Side-Chain Choices in a Minibinder for a Bacterial Response Regulator

The binder covers a surface on a two-component system response regulator from Actinomycetes. A helix crosses this site, flanked by loops and short strands, and arginines surround its small nonpolar side chains. The binder is a helical protein of 75 residues.

Target sequence: MEAVSRRAAARATPPPTVVEIGDVRIDIQARQVHAGDELIPLTSKEFDVLAVLAVRHGAAVSRQQLMDEVWGDAYLAISRSLDVHVAQLRAKLRRPGLLTTIRNFGYRLGG

Starting binder sequence: SNLSLKEMAEIFYYLIGPEAYLEYNEEEQEEYMNDIKKIAKKDYGFTDEEFDYLYTLFKKYNVSYEKVLEEVKNQ

This is the structural model for those sequences.
């Protein structure tokens, strides 16, 4: 029992808890982000958008996946809410090039 | 604000992501820009007039960053 539980837990490795891109440090478990030495206050939805991208940093993430993961159901989500949240993240993080719009697809964190 | 018009244009484009804007119809574009305006005012100290002027240029030049930046540099 105990050995099986340990192996099951190991196979279900959680996503990375800390993602660093340049001087931006995203702590997913603590739900905190630092830009340089500054702790950046985010709303829950702003952090959720950032976290979905951070787990997949360097990869383009579709609008559909972001809306589904952050707002639960894509037909209930308003696409403009996602884009406004990305704009707010840009305004708060102030790191050009960190959040890339992928035309007609979605967004990418990092390179 | 304490920002030059050139700096405001740079921030304007940084916040908007013209690619997202271009995916909207006209009504959605206005709603989006109204939300971006609130962010620019709150986080960067834009006035309504500063944002509206840049939005006018943005539309005039079909979202071209280079053309908007060139016009604001000449002022």
């Amino acid at each position: 029992m105990e050995a099986v539980s340990r192996r099951a837990a190991a196979r279900a490795t959680p996503p990375p808890t800390v993602v660093e891109i340049g001087d931006v440090r995203i702590d997913i478990q603590a739900r905190q982000v630092h830009a340089g030495d500054e702790l950046i206050p985010l709303t829950s939805k702003e952090f959720d958008v950032l976290a979905v991208l951070a787990v997949r940093h360097g990869a383009a993430v579709s609008r559909q996946q972001l809306m589904d993961e952050v707002w639960g159901d894509a037909y209930l989500a308003i696409s403009r809410s996602l884009d406004v949240h990305v704009a707010q993240l840009r305004a708060k993080l102030r790191r050009p090039g960190l959040l890339t719009t992928i035309r007609n697809f979605g967004y990418r964190l990092g390179g | 604000s304490n920002l030059s018009l050139k700096e405001m244009a740079e921030i304007f484009y940084y916040l908007i992501g013209p690619e997202a804007y271009l995916e909207y119809n006209e009504e959605e574009q206005e709603e989006y820009m109204n939300d971006i305006k609130k962010i620019a005012k709150k986080d960067y100290g834009f006035t309504d007039e500063e944002f509206d002027y840049l939005y006018t240029l943005f539309k005039k030049y079909n979202v071209s960053y280079e053309k908007v930046l060139e016009e604001v540099k000449n002022q």

All structures and effects described here are computed predictions, and none has been verified by measurement. Binder residues under discussion have numbers below 50, and target residues have numbers above 60. Each variant is compared with the reference, the best design up to that point.

The first variant is Tyr24→Phe/Asp43→Glu. Tyr24, in a binder loop, lies against target Arg80 and hydrogen-bonds to Asp83. Asp43, in the third helix, rests on target Ala91 and hydrogen-bonds to Gln88 and, through its own backbone, to Arg94. The calculation favors the pair, which becomes the reference. Phe24 gives up the hydrogen bond and lies against both Arg80 and Asp83, while Glu43 keeps its predecessor's contacts. This comparison cannot divide the credit between them.

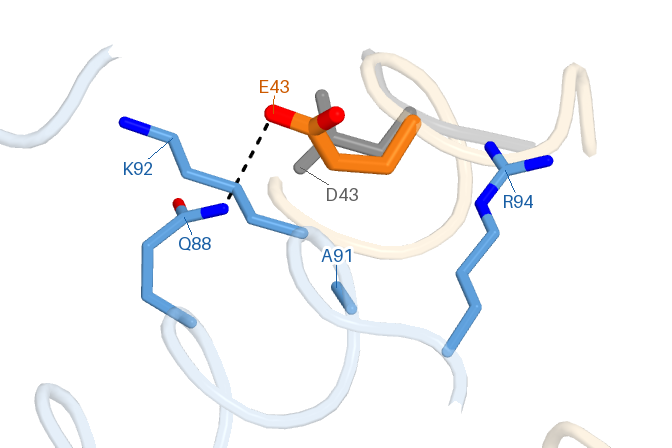
Asp43→Glu near target Gln88, Ala91, Lys92 and Arg94, with the old side chain gray, the new one orange and target residues blue. These views use one predicted model apiece and draw its polar contacts as dashes; the text goes by what most predictions agree on, which may be fewer bonds.

Ala20→Asp/Phe24→Lys alters that phenylalanine along with an alanine in the second helix that grazes target Asp83, Thr101 and Tyr107. It is strongly disfavored. Asp20 forms a salt bridge with Arg63 and hydrogen bonds with Thr101 and Tyr107, and Lys24 pairs with Asp83. However, Asp20 also sits close to the like charge of Asp83, and the aromatic ring is gone. Either cost might outweigh the new bonds.

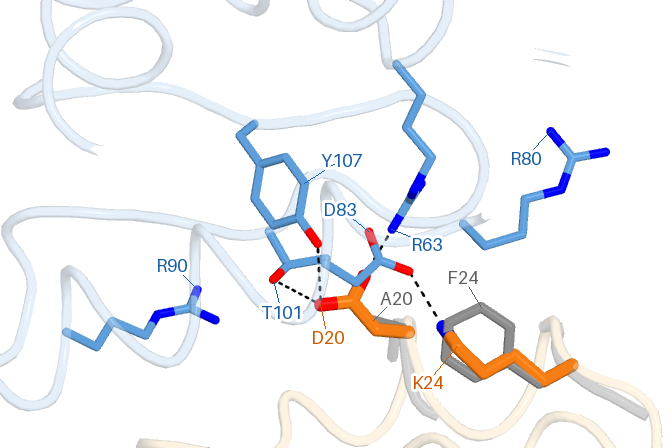
Ala20→Asp/Phe24→Lys with target Arg63, Arg80, Asp83, Arg90, Thr101 and Tyr107.

In Glu19→Lys/Tyr44→Ala, the original glutamate touches target Thr101 and Arg103, and the tyrosine covers Ala91 and Arg94. The calculation strongly disfavors this variant and finds no reliable placement for the binder. A positive charge near Arg103 and the loss of a broad ring are both plausible causes.

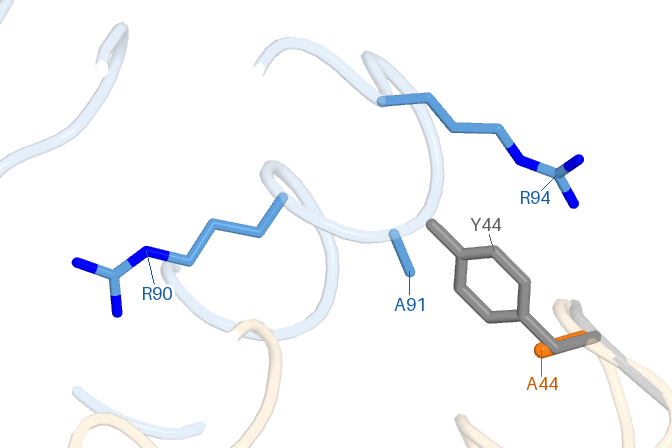
Tyr44→Ala, overlaid on the earlier design's pose, with target Arg90, Ala91 and Arg94.

Leu15→Ala shortens a side chain in the first helix that sits against target Arg90 and Ala91. This substitution is strongly disfavored. The alanine only brushes Ala87, suggesting that leucine's nonpolar bulk is needed to fill the space over the target helix.

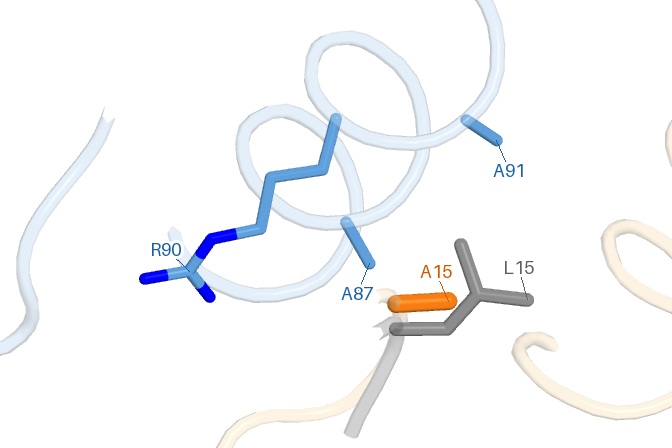
Leu15→Ala with target Ala87, Arg90 and Ala91.

Ile36→Trp enlarges a residue of the third helix that makes only glancing contact with target Ala87. The calculation strongly disfavors it, and the binder's position becomes uncertain. With no dependable contacts to inspect, one can only infer that the indole is too large for the interface or for the binder's own core.

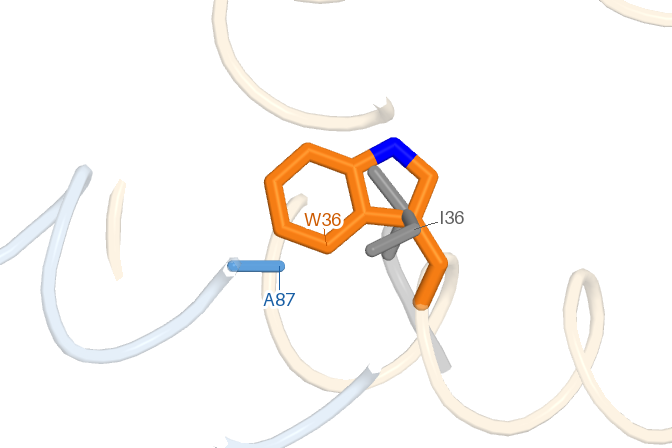
Ile36→Trp with target Ala87.

Tyr44→Asp exchanges the ring over target Ala91 and Arg94 for a carboxylate. The variant is disfavored. Asp44 forms a salt bridge with Arg94 but no longer covers Ala91. An exposed ion pair competes with water, and here it probably repays less than the lost packing.

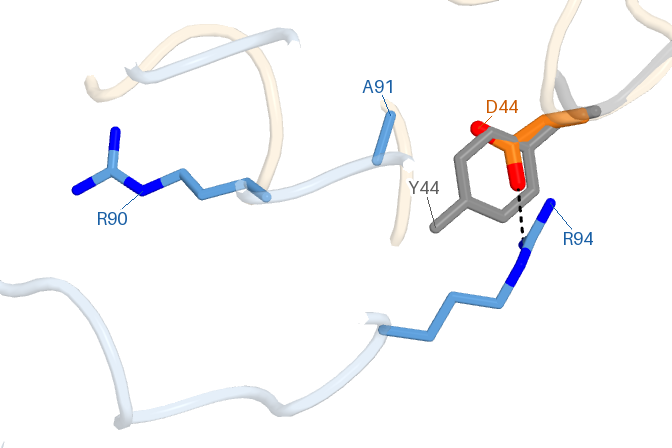
Tyr44→Asp with target Arg90, Ala91 and Arg94.

Tyr14→Arg concerns a tyrosine in the first helix that nestles among target Arg90, Arg94, Arg95 and Pro96, hydrogen-bonding to the backbone of Arg90 and Arg95. It is strongly disfavored, and no well-defined complex emerges. Arginine can donate hydrogen bonds, but it probably fits this space less well and brings positive charge to a cluster of arginines.

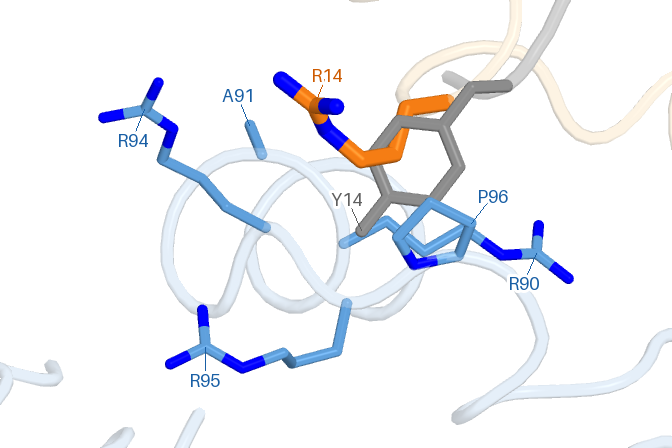
Tyr14→Arg with target Arg90, Ala91, Arg94, Arg95 and Pro96.

Glu23→Asp removes one methylene from a residue in the second helix that, in the reference, touches target Asn104 and hydrogen-bonds to its backbone. The calculation favors this change, and it is carried forward. Asp23 keeps the hydrogen bond and forms salt bridges with both Arg63 and Arg103, while binder Leu22 comes to rest on Arg103. The shorter side chain appears to hold its charge where both arginines can reach it.

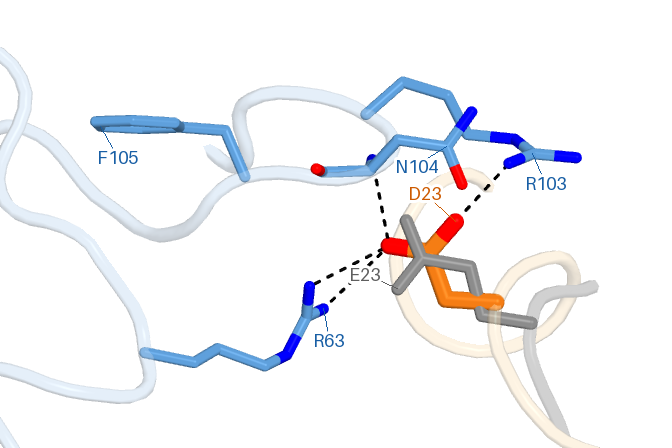
Glu23→Asp with target Arg63, Arg103, Asn104 and Phe105.

Phe24→Tyr restores the hydroxyl to a ring that now leans on target Asp83. The reversion is disfavored. Tyr24 regains its hydrogen bond to Asp83 and its contact with Arg80, but binder Asp23 loses its bonds to Arg103 and Asn104. Accommodating the hydroxyl may pull that neighbor out of position. The result suggests that Phe24 contributed to the first variant's gain, although the background has since changed.

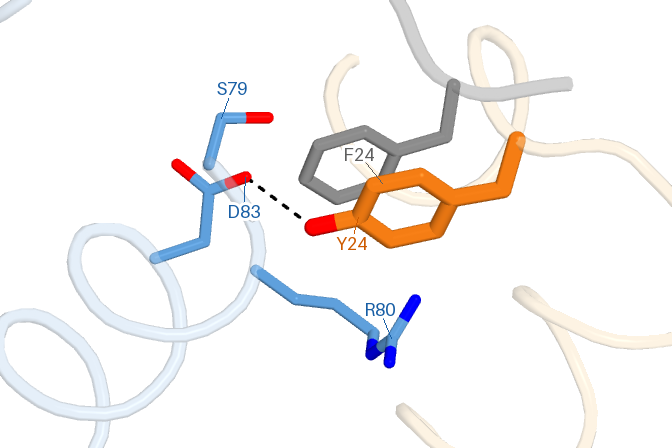
Phe24→Tyr with target Ser79, Arg80 and Asp83.

Glu28→Ala trims a side chain in the third helix that just reaches target Arg80. The calculation is essentially indifferent, and the reference keeps Glu28. Alanine makes similarly faint contact, so the carboxylate seems to contribute little in this design.

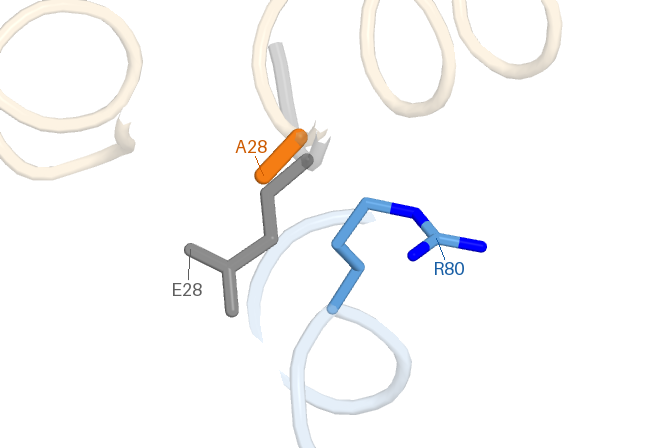
Glu28→Ala with target Arg80.

Tyr14→Lys/Leu22→Lys replaces the tyrosine that bonds to the backbone of target Arg90 and Arg95, together with the leucine on Arg103. The pair is strongly disfavored and cannot be placed on the target with confidence. Both lysines would face arginines, so repulsion and lost packing are likely, though their separate effects are unknown.

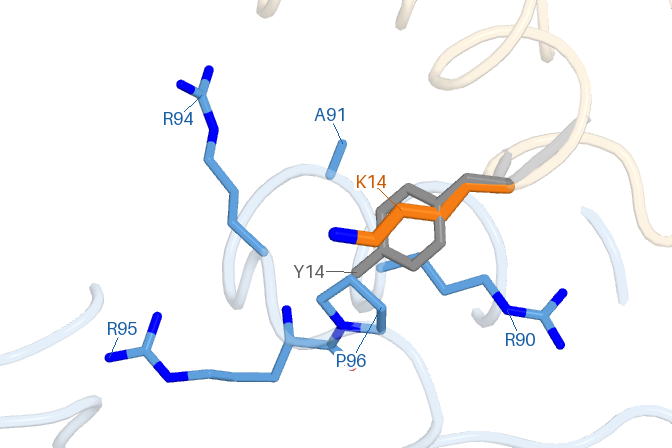
Tyr14→Lys, overlaid on the earlier design's pose, with target Arg90, Ala91, Arg94, Arg95 and Pro96.

Asp35→Glu lengthens a residue of the third helix that touches target Val84 and forms a salt bridge with Arg80. The variant is favored and becomes the reference. Glu35 gives up the salt bridge and lies against Ile78 and Val84. Binder Glu28 takes over the pairing with Arg80, and Glu31 also meets Ile78. The extra methylene seems to extend nonpolar contact while another acid satisfies the arginine.

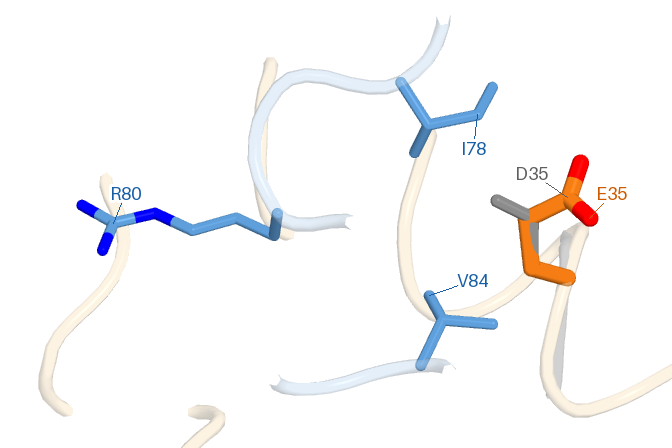
Asp35→Glu with target Ile78, Arg80 and Val84.

Phe24→Lys, now on its own, replaces the ring lying against target Arg80 and Asp83. The calculation disfavors it. Lys24 pairs with Asp83, but Arg80 trades binder Glu28 for Glu31, which leaves Ile78. A flat, uncharged ring apparently suits this spot between opposite charges better. The penalty is smaller than for Ala20→Asp/Phe24→Lys, hinting that Asp20 added a cost in that earlier background.

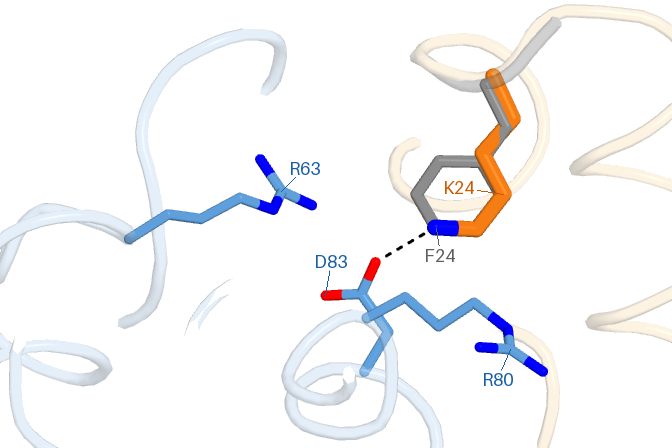
Phe24→Lys with target Arg63, Arg80 and Asp83.

Phe24→Asp/Tyr44→Glu substitutes acids for two rings, one on target Arg80 and Asp83 and the other on Ala91 and Arg94. This combination is strongly disfavored. Glu44 pairs with Arg94, but Asp24 finds no lasting partner. Binder Tyr14 loses its hydrogen bonds to Arg94 and Arg95, and Glu19 moves near the like charge of Asp83. Negative charge alone does not seem to replace aromatic packing, even among arginines.

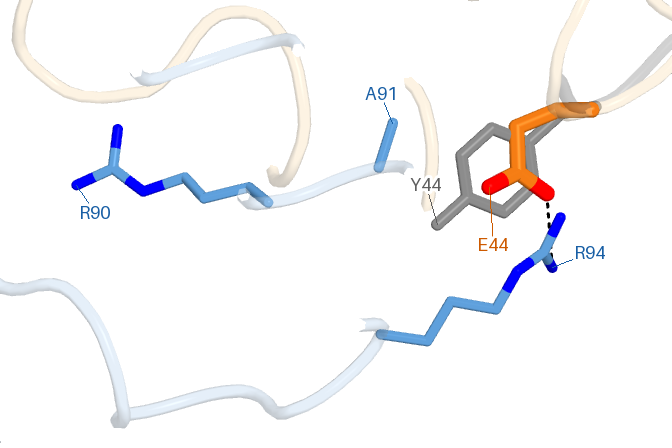
Tyr44→Glu with target Arg90, Ala91 and Arg94.

Ala20→Ile adds a branched side chain where alanine lightly touches target Arg63, Asp83, Thr101 and Tyr107. The calculation strongly disfavors the substitution. Ile20 makes fuller contact with the last three, but binder Tyr14 loses its bond to Arg94, Leu15 leaves Arg90, and Asp23 loses its bond to Asn104. The added bulk probably acts as a wedge between the proteins.

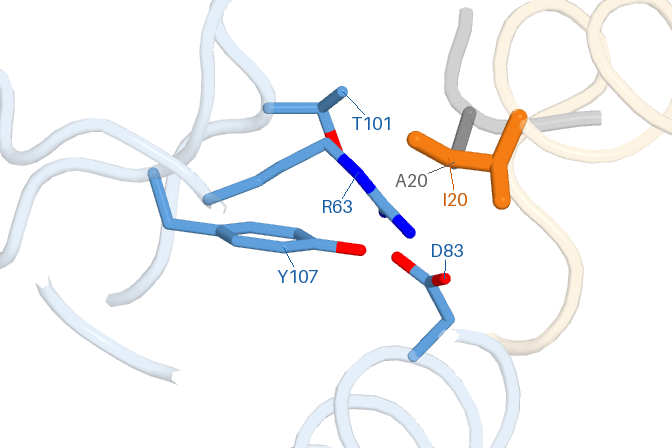
Ala20→Ile with target Arg63, Asp83, Thr101 and Tyr107.

Glu19→Met/Glu31→Leu makes two acidic positions nonpolar. Glu19 touches target Thr101 and Arg103, while Glu31 lies on Ile78 and hydrogen-bonds to Ser79 and its backbone. The variant is strongly disfavored. Neither new side chain holds a steady contact, binder Tyr21 now meets Thr101 and Arg103, and Tyr14 slips from Arg94 and Arg95. Leucine cannot supply the bonds to Ser79, but the loss of Glu19 may matter as well.

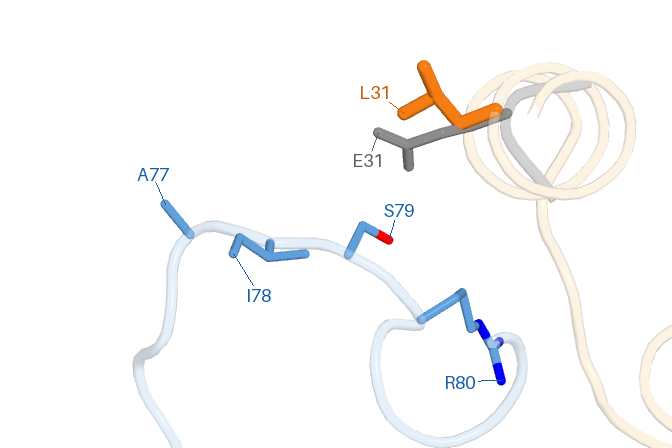
Glu31→Leu with target Ala77, Ile78, Ser79 and Arg80.

Ala20→Met/Glu31→Arg changes the alanine facing target Asp83, Thr101 and Tyr107 and the glutamate bonded to Ser79. The calculation strongly disfavors these substitutions together. The binder shifts on the target: the backbone of Met20 bonds to Arg80, Arg31 has no stable partner, and Tyr14 loses contact with Arg94 and Arg95. Crowding at position 20 and positive charge near Arg80 could each be responsible.

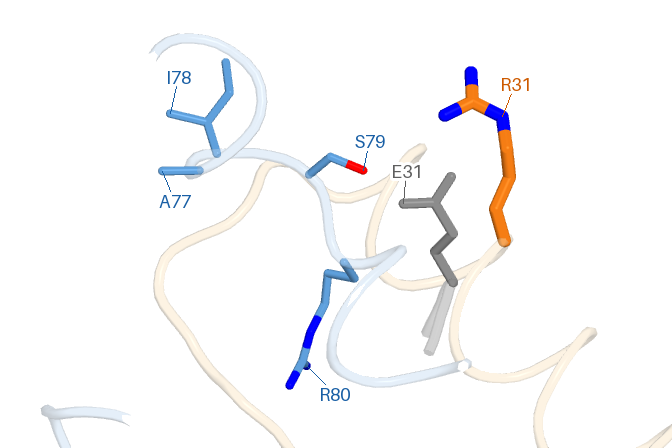
Glu31→Arg with target Ala77, Ile78, Ser79 and Arg80.

Tyr14→Trp puts a larger ring in place of the tyrosine, which in this reference hydrogen-bonds to the backbone of target Arg90, Arg94 and Arg95. It is disfavored, though less severely than arginine was. Trp14 still lies against Arg90, Arg94 and Pro96 but makes none of those bonds, and binder Glu31 loses its hold on Ile78 and Ser79. An aromatic ring seems to preserve part of the fit, with tyrosine's hydroxyl needed to complete it.

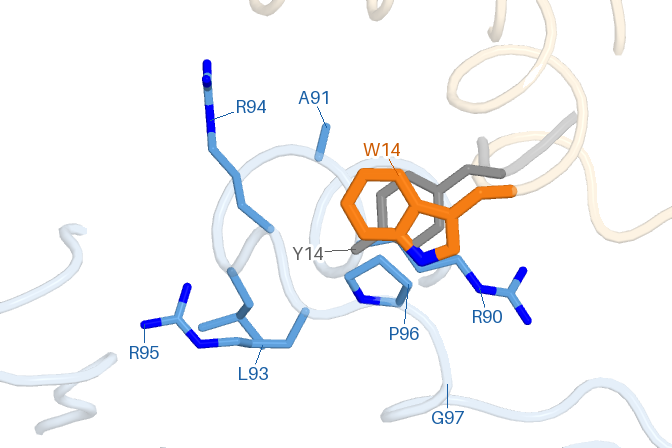
Tyr14→Trp with target Arg90, Ala91, Leu93, Arg94, Arg95, Pro96 and Gly97.

Glu31→Gln removes the charge from the side chain that touches target Ile78 and bonds to Ser79. The change is about neutral in the calculation, and the reference stands. Gln31 reproduces these contacts, implying that shape and hydrogen bonding matter more here than charge.

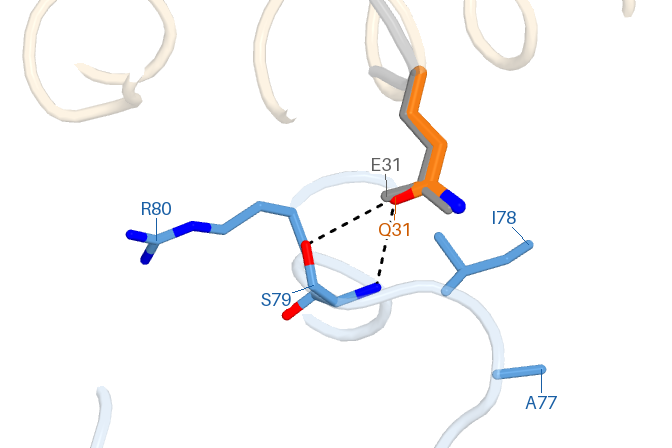
Glu31→Gln with target Ala77, Ile78, Ser79 and Arg80.

The best design overall is therefore the Asp35→Glu variant, which carries Glu23→Asp/Tyr24→Phe/Asp35→Glu/Asp43→Glu relative to the start. The calculation strongly favors it over the starting binder and predicts its interface with confidence.

Final binder sequence: SNLSLKEMAEIFYYLIGPEAYLDFNEEEQEEYMNEIKKIAKKEYGFTDEEFDYLYTLFKKYNVSYEKVLEEVKNQ

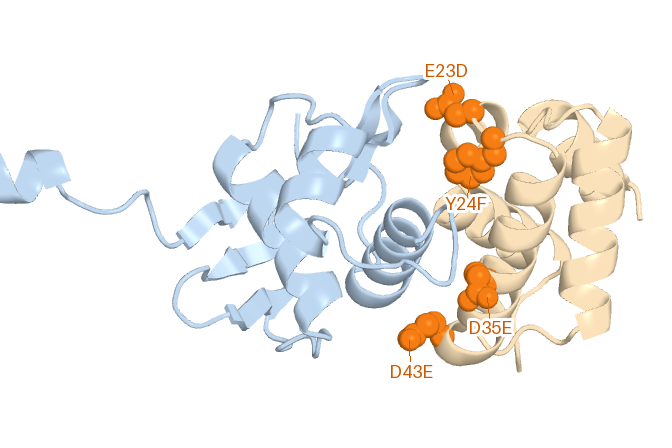
The final complex, with the target pale blue, the binder pale orange and the side chains that differ from the start as orange spheres.

Against this target, the predictions favor aromatic and nonpolar side chains at one end of the site: tyrosine at binder position 14 to bond with the target backbone at Arg90, Arg94 and Arg95, leucine at 15 over Arg90 and Ala91, and tyrosine at 44 over Ala91 and Arg94. Toward the other end, they favor phenylalanine at 24 against Arg80 and Asp83, and acids of the appropriate length: aspartate at 23 between Arg63 and Arg103, and glutamate at 35 along Ile78 and Val84. Position 31 accepts glutamate or glutamine for bonding to Ser79. Binder Glu19, Leu22, Glu28, Tyr32, Ile39 and Glu43 complete the modelled interface, although their individual worth in the final design is untested.

The predictions argue against enlarging binder Ala20 or Ile36, shrinking Leu15, and introducing positive charge near the target's arginines. They also argue against trading a well-seated ring for a salt bridge, or accepting a new local contact that loosens the rest of the interface.